The target is a doublecortin domain-containing protein from Caenorhabditis.

Target sequence: MKPTKKPVLVVVKGGDRVGEPVPTYLAEIHGKASFKLPRVAQYIRFVKNEDNEFFDQQVILLCGAKIQTECGFWKSLQTGKVYSEGVTSYDKNKGALVIKNMGPGDFGMYSSAGVGGKFYNVQEKPASG

Starting minibinder sequence: SLKLDDNRYLLVNGDDAYIMDEKPMIIFKVTAKREGDTLILTDESGNQYKLDLSKFSKKILEKRSKGFPKLAEILFNQ

Backbone model:
């Protein structure tokens, strides 16, 4: 019998599921996404890598009156790669994070840095949906 | 992040750890404890999830934890 590298996750206490469903926003390439998250200076997102095997964690520091440099772009925490597609800002009136001109690398799960339990999933609309 | 099974991942955000399930899309906070080669993740309701770390090479675990100090702490008990 050949050993496998696949992890085996065994639940030792079965019962009621914890956690909340993550709400989803469906967006189009070159379109706009607008979804509610708490307002903070820094946001995180989890996007699958090109092989769809695991999530790359990325951060953005939003530009503002006190933060005018080294801001306004998503950056991978693991690789340091900078992503300059899509324009990300926060709409105070709607309480929403907004991404304009969505690129392929903008789809994933979003959260406010340092604010646990609030996540928003941004998926690409199906082509014929 | 560390893939746990077909649909679930161990993710970290700062000092907090989460299990994220893709089907259905849910996420919940866990605490982690390593006992030998067994990683025990405990959610806020007390459910426990066990992962056998001996099924990973040390190089794979190091690669997955690069850039994620909390994940490295969890996987290497540091």
């Amino acid at each position: 019998m050949k050993p496998t590298k696949k992890p085996v996750l065994v639940v030792v206490k079965g019962g009621d599921r914890v956690g909340e469903p993550v709400p989803t926003y469906l967006a189009e390439i070159h379109g706009k996404a607008s979804f509610k998250l708490p307002r903070v200076a820094q946001y995180i997102r989890f996007v699958k890598n090109e092989d769809n095997e695991f999530f790359d964690q990325q951060v953005i520091l939003l530009c503002g009156a006190k933060i005018q440099t080294e801001c306004g772009f998503w950056k991978s925490l693991q690789t340091g790669k900078v992503y300059s597609e899509g324009v990300t800002s926060y709409d105070k009136n709607k309480g929403a994070l907004v991404i304009k001109n969505m690129g392929p690398g903008d789809f994933g799960m979003y959260s406010s840095a340092g604010v646990g339990g609030k996540f928003y999933n941004v998926q690409e609309k199906p082509a014929s949906g | 992040s560390l893939k746990l099974d077909d649909n679930r991942y161990l993710l970290v955000n700062g000092d907090d750890a989460y299990i994220m399930d893709e089907k259905p899309m849910i996420i919940f906070k866990v605490t982690a404890k390593r006992e030998g080669d067994t990683l025990i993740l405990t959610d806020e309701s007390g459910n426990q999830y066990k992962l056998d770390l001996s099924k990973f090479s040390k190089k794979i675990l190091e690669k997955r934890s690069k850039g994620f100090p909390k994940l490295a702490e969890i996987l290497f008990n540091q």

All structures and binding changes described here are computational predictions rather than experimental observations.

## Trial 1: Two neighboring isoleucines

What happens when the binder's fourth strand turns more polar with I26→E and I27→T? I26 rests against the target's E20, and I27 against its V22 and F119.

Computed binding goes up, and the variant becomes the parent sequence. E26 hydrogen-bonds to the backbone of target G19, while T27 keeps the F119 contact and pairs its backbone with E20. Polar side chains may suit this strand edge, with threonine preserving the branched shape that strands favor.

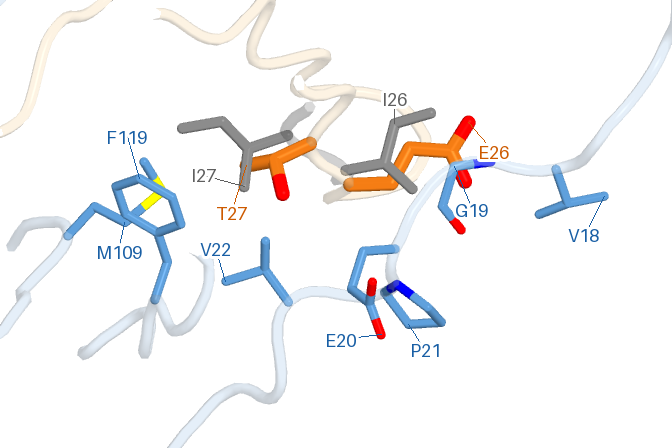
I26→E and I27→T near target G19, E20, V22 and F119, with old side chains gray, new ones orange and target residues blue. These views use one predicted model apiece and draw its polar contacts as dashes; the text follows the consensus of the predictions, so the two can differ.

## Trial 2: A strand and a helix

How do L11→M and I60→Y fare? The binder's L11 touches target F46, while I60, in the helix, has no steady partner.

The predicted effect is positive, so both changes carry forward. M11 reaches M109 as well as F46 on the target, and Y60 meets its K2 and P3. Longer side chains probably cover more surface, though either could be responsible.

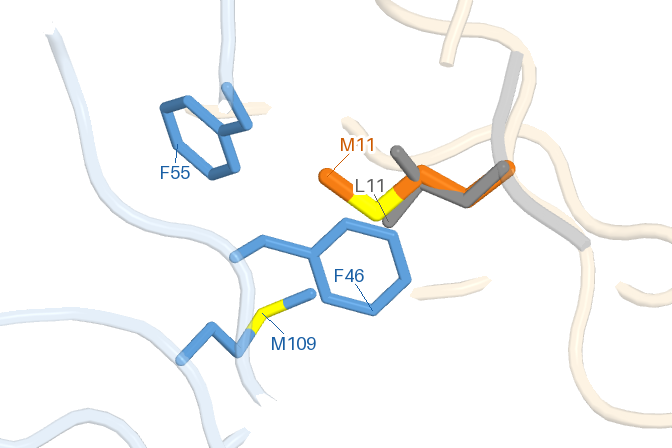
L11→M beside target F46, F55 and M109.

## Trial 3: Moving an aromatic ring

What if the binder takes M25→F and Y60→V? M25 lies against target V22 and N121, bonding to the V22 backbone, and Y60 touches target K2 and P3.

This pair is predicted to impair binding, and the parent sequence stays. F25 keeps the old contacts and adds target M109, but V60 loses steady contact, a plausible source of the cost.

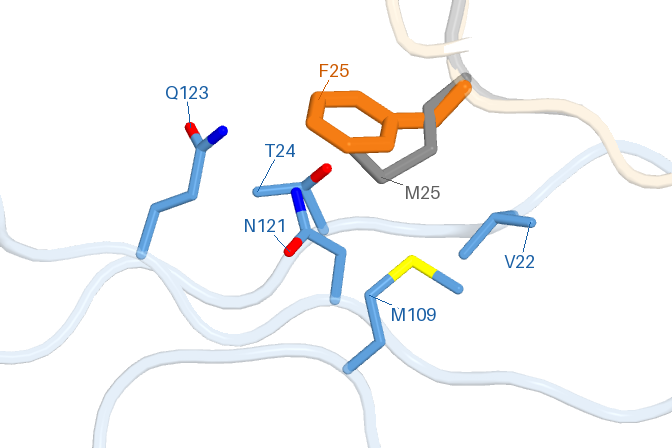
M25→F beside target V22, M109 and N121.

## Trial 4: Around the middle loop

What follows from M20→G, E22→M and E26→D? The binder's M20 touches target M109, E22 forms a salt bridge with target K48, and E26 sits against target E20.

Computed binding drops sharply, and the changes are discarded. M22 meets the target's F55 and M109 and D26 pairs with its R17, but the K48 bridge and position 20's contact vanish. Glycine may also weaken the strand.

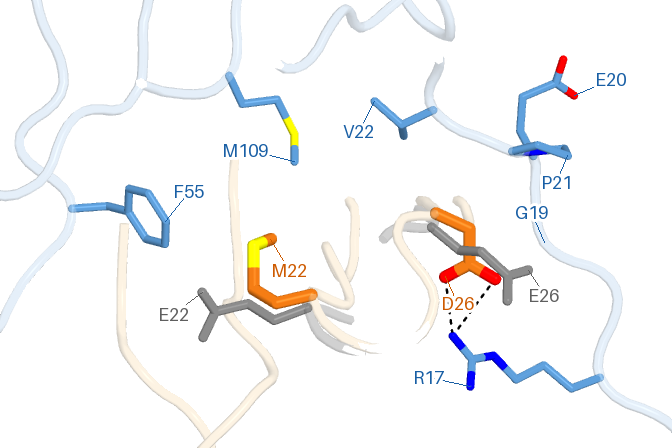
E26→D and E22→M near target R17, E20, F55 and M109.

## Trial 5: Leucine, lysine and phenylalanine

How does the binder respond to L51→V, K55→L and F68→T? L51 touches the target's P7 and L9, K55 grazes its K5, and F68 lies against its Q57, L77 and Q78.

The trio is predicted to improve binding and joins the parent sequence. L55 settles against target K6, while V51 and T68 make only faint contact. Binder Q48 now pairs its backbone with target V11, so a resettled strand may contribute, though the contacts give no clear explanation.

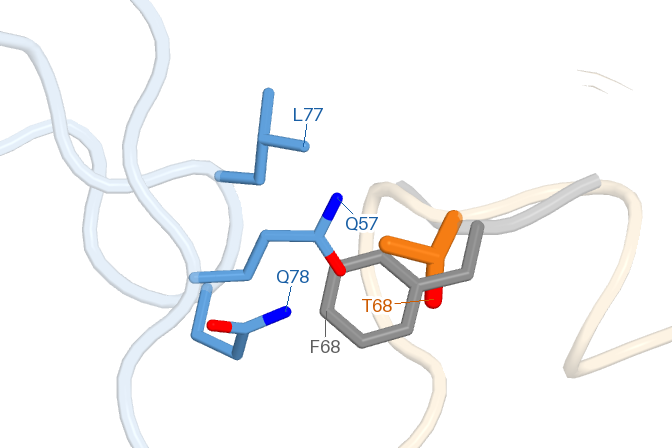
F68→T beside target Q57, L77 and Q78.

## Trial 6: Polar to hydrophobic

What do N47→I and R64→F do? The binder's N47 skims the target from V11 to R17, while R64 forms a salt bridge with target E53 and touches F55.

The predicted effect is negative, so neither is kept. I47 meets target R17 and F64 meets target F54, but the E53 bridge is gone, as is one between binder D21 and R17. The new packing seems not to repay the lost charge pairs.

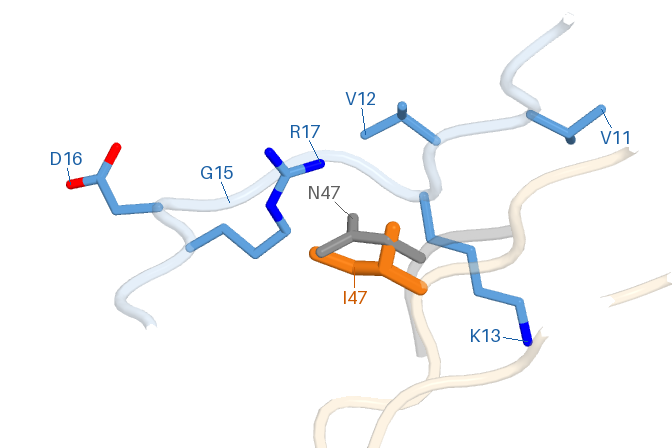
N47→I near target V11, K13, D16 and R17.

## Trial 7: Two tryptophans and a leucine

What comes of Y18→W, Q48→W and Y49→L? Binder Y18 covers the target's G116, G117 and F119, hydrogen-bonding to the G117 backbone. Q48 pairs with the target's V11 and touches K13, while Y49 contacts its V8 and V10 and bonds to R17.

Predicted binding falls steeply, leaving the parent sequence in place. W18 covers the same patch, W48 meets target V10 and V12, and L49 meets V11. All three positions lose their hydrogen bonds, which likely contributes.

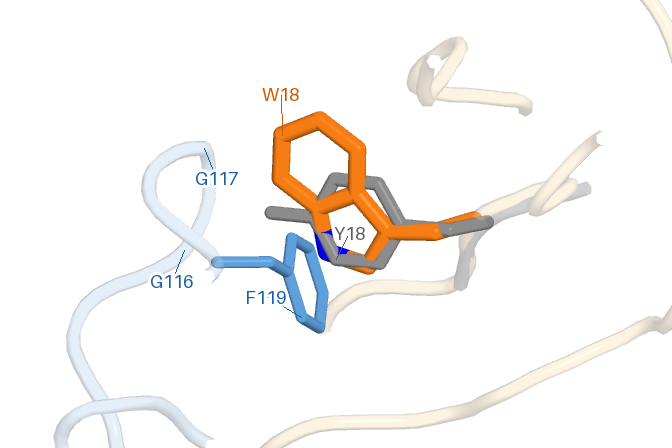
Y18→W beside target G116, G117 and F119.

## Trial 8: The N-terminus and the helix

How about S1→N with R64→I? The binder's S1 touches target F46 and bonds to the F54 backbone, while R64 engages target E53 and F55.

Computed binding goes down, and both are dropped. N1 keeps only F46, and I64 just brushes target Q78. As in trial 6, losing the E53 salt bridge is a likely cost.

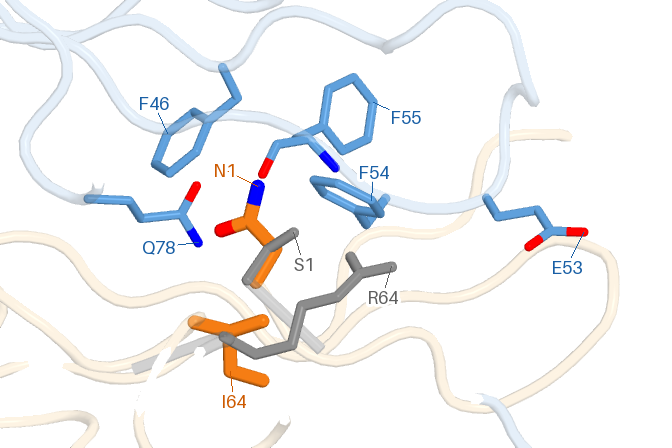
S1→N and R64→I near target F46, E53, F54, F55 and Q78.

## Trial 9: Methionine, leucine and lysine

What is the effect of K50→M, F56→L and R64→K? Binder K50 pairs with the target's L9 backbone and touches V11, F56 rests on target P3, and R64 engages target E53 and F55.

The prediction is a large loss of binding, so the parent sequence stands. The binder shifts, with M50 pairing with target V10 and L56 scarcely reaching P3. K64 touches target F54 but misses E53, suggesting that positive charge alone does not secure that bridge.

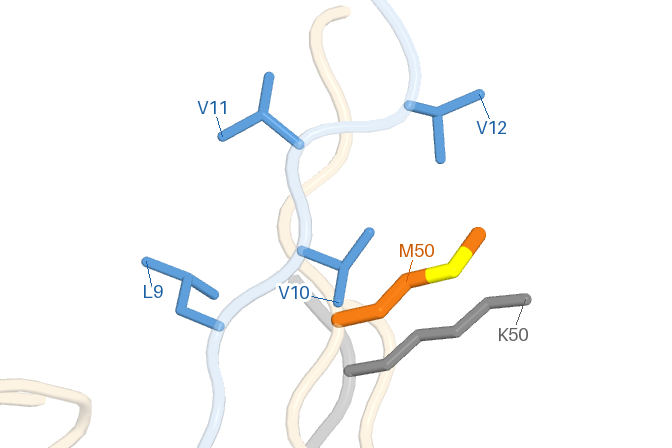
K50→M beside target L9, V10, V11 and V12.

## Trial 10: One larger, one smaller

Where do M11→F and K66→A lead? The binder's M11 contacts target F46 and F54, while K66 touches target Q78 and bonds to it through its own backbone.

Together they are predicted to impair binding and are set aside. F11 trades F54 for the target's M109 and F119, and A66 touches Q78 without the hydrogen bond. A rigid ring may fit less well than flexible methionine.

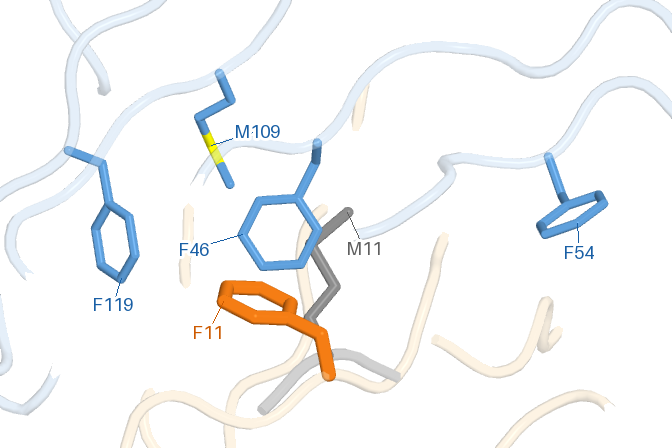
M11→F among target F46, F54, M109 and F119.

## Trial 11: Adding positive charge

How does the interface take M25→K and Y49→R? Binder M25 contacts the target's V22, F54 and N121, and Y49 its V8, V10 and R17.

Computed binding declines, so nothing carries forward. K25 loses F54, while R49 moves to target L9 and V11 and gives up the R17 hydrogen bond. Both charges land beside hydrophobic residues, probably an awkward match.

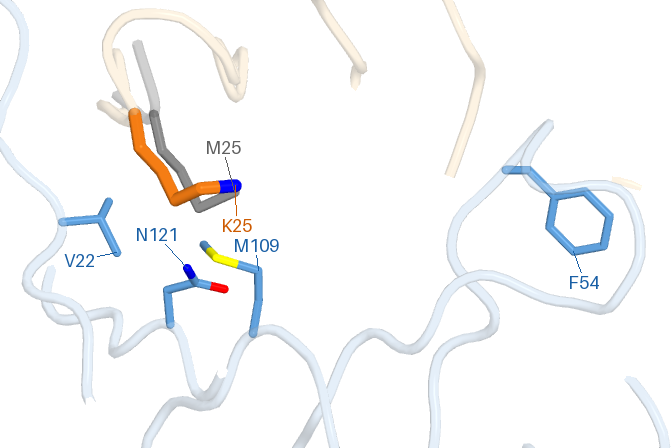
M25→K near target V22, F54, M109 and N121.

## Trial 12: Two starting residues return

What if M11→L and T68→F restore two of the binder's original residues? M11 contacts target F46 and F54, while T68 only grazes target Q57, L77 and Q78.

The predicted effect is negative, and the parent sequence holds. F68 regains Q57 and L77, but L11 reaches only F46. This fits a preference for methionine at 11, without isolating it.

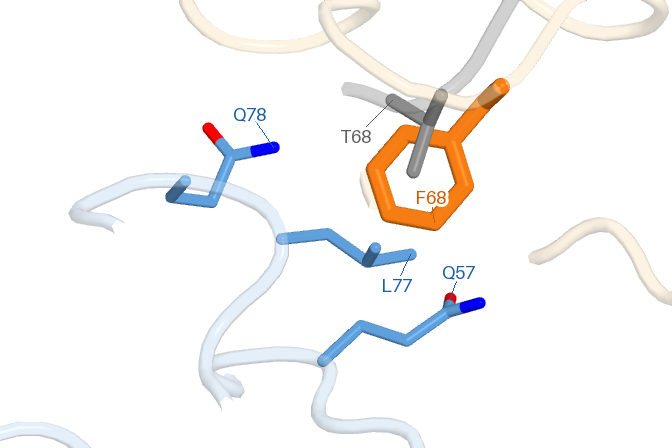
T68→F beside target Q57, L77 and Q78.

## Trial 13: Arginine, leucine and histidine

What happens with N13→R, M25→L and Q48→H? Binder N13 touches the target's I44 and A113 and hydrogen-bonds to S111 and the backbones of S112, G114 and V115. M25 contacts target V22, F54 and N121, and Q48 target V11 and K13.

Predicted binding weakens, and the set is dropped. H48 keeps its contacts, but L25 loses F54. R13 retains I44 and S111 yet reaches on toward target G116, G117 and F119, probably too long for asparagine's backbone network.

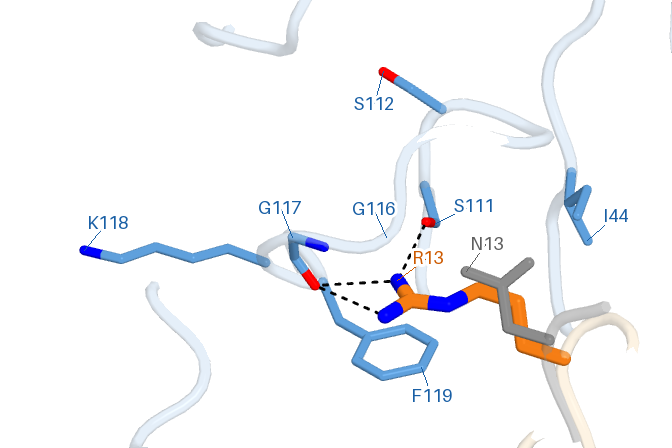
N13→R near target I44, S111, S112, G117 and F119.

## Trial 14: Three strands at once

How do L4→V, R8→E and Y18→A play out? The binder's L4 touches target V8, R8 sits near the like-charged target R17, and Y18 covers target G116, G117 and F119.

Computed binding plunges, and the variant is discarded. No reliable bound arrangement emerges, so its contacts are unknown. Removing the tyrosine ring is a plausible cause, but the other changes could share the blame.

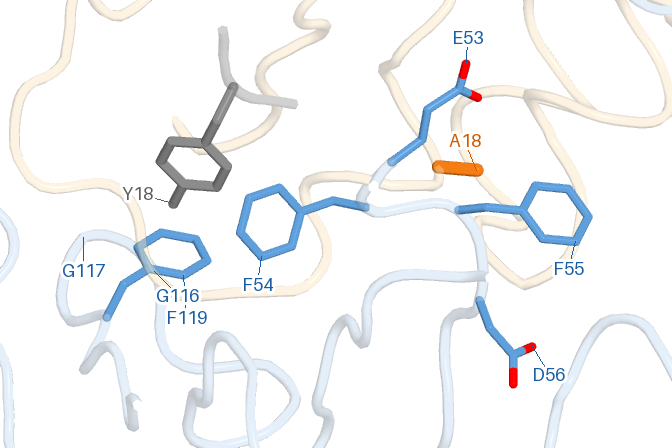
Y18→A near target G116, G117 and F119, with the variant laid onto the parent sequence's pose.

## Trial 15: Related side chains

What about Y18→H, E22→Q and K63→R? Binder Y18 holds the target's G116, G117 and F119, E22 pairs with target K48 and touches F54, and K63 leans on target F55.

These changes are predicted to impair binding and are not kept. H18 preserves tyrosine's contacts, including the hydrogen bond. Neutral Q22 loses the salt bridge and R63 leaves F55, making those the likelier costs.

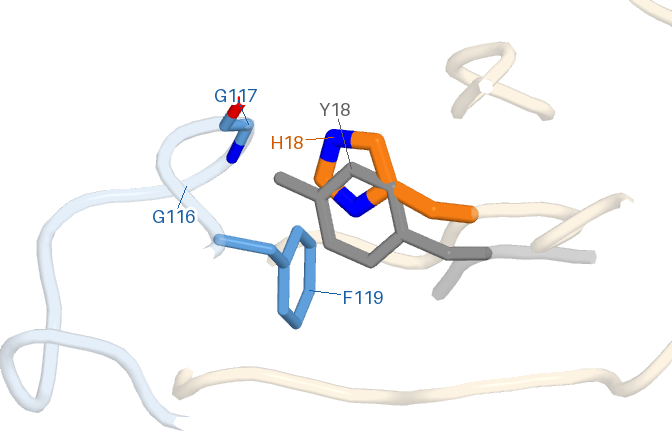
Y18→H beside target G116, G117 and F119.

## Trial 16: Where loop meets strand

What results from M25→D and E26→P? Binder M25 bonds to the target's V22 backbone and also touches F54 and N121, while E26 contacts target E20.

The predicted effect is strongly negative, so the parent sequence remains. D25 hardly reaches V22 and loses the backbone bond, while P26 meets target G19. Aspartate likely suits this hydrophobic patch poorly, and proline may distort the strand.

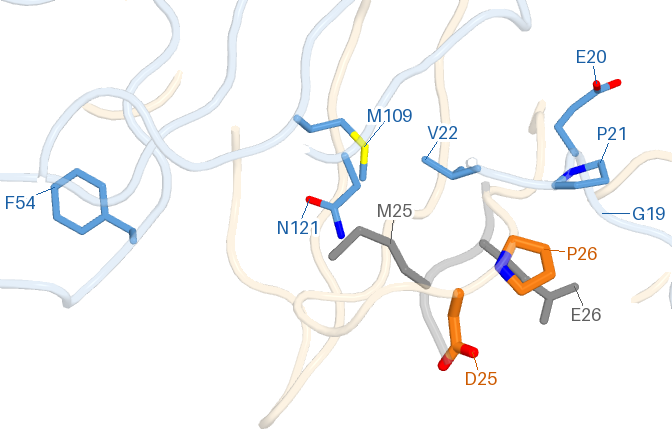
M25→D and E26→P near target G19, E20, V22, F54 and N121.

## What this target wants

The best design comes from trial 5, and its predicted binding is far better than the starting binder's. It carries L11→M, I26→E, I27→T, L51→V, K55→L, I60→Y and F68→T.

Final sequence: SLKLDDNRYLMVNGDDAYIMDEKPMETFKVTAKREGDTLILTDESGNQYKVDLSLFSKKYLEKRSKGTPKLAEILFNQ

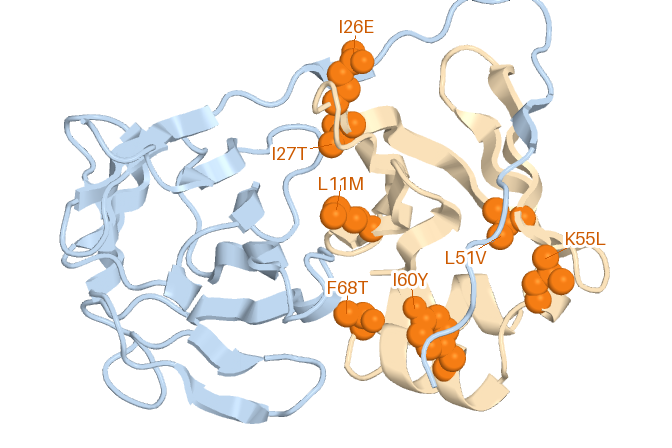
The final complex, with the target pale blue, the binder pale orange and side chains that differ from the start as orange spheres.

Every trial combines changes, so preferences at single positions are inferences. The predictions favor flexible methionines at binder positions 11, 20 and 25, against the target's F46, F54, M109 and V22. They also favor backbone pairing from binder residues 25 and 27 to target V22 and E20, and from 48 and 50 to target V11 and L9.

Around that core, they favor a compact N13 for the target's S111–V115 stretch, a hydrogen-bonding ring such as Y18 by target G117 and F119, Y49 by target R17, and aromatic F56 and Y60 by target P3. Binder E22 and R64 supply opposite charges for the target's K48 and E53.

The predictions argue against breaking those salt bridges, putting a charge at binder position 25, cutting Y18 back to alanine, or placing glycine or proline in the contacting strands. Extra hydrophobic bulk is no dependable gain, especially where it costs a hydrogen bond.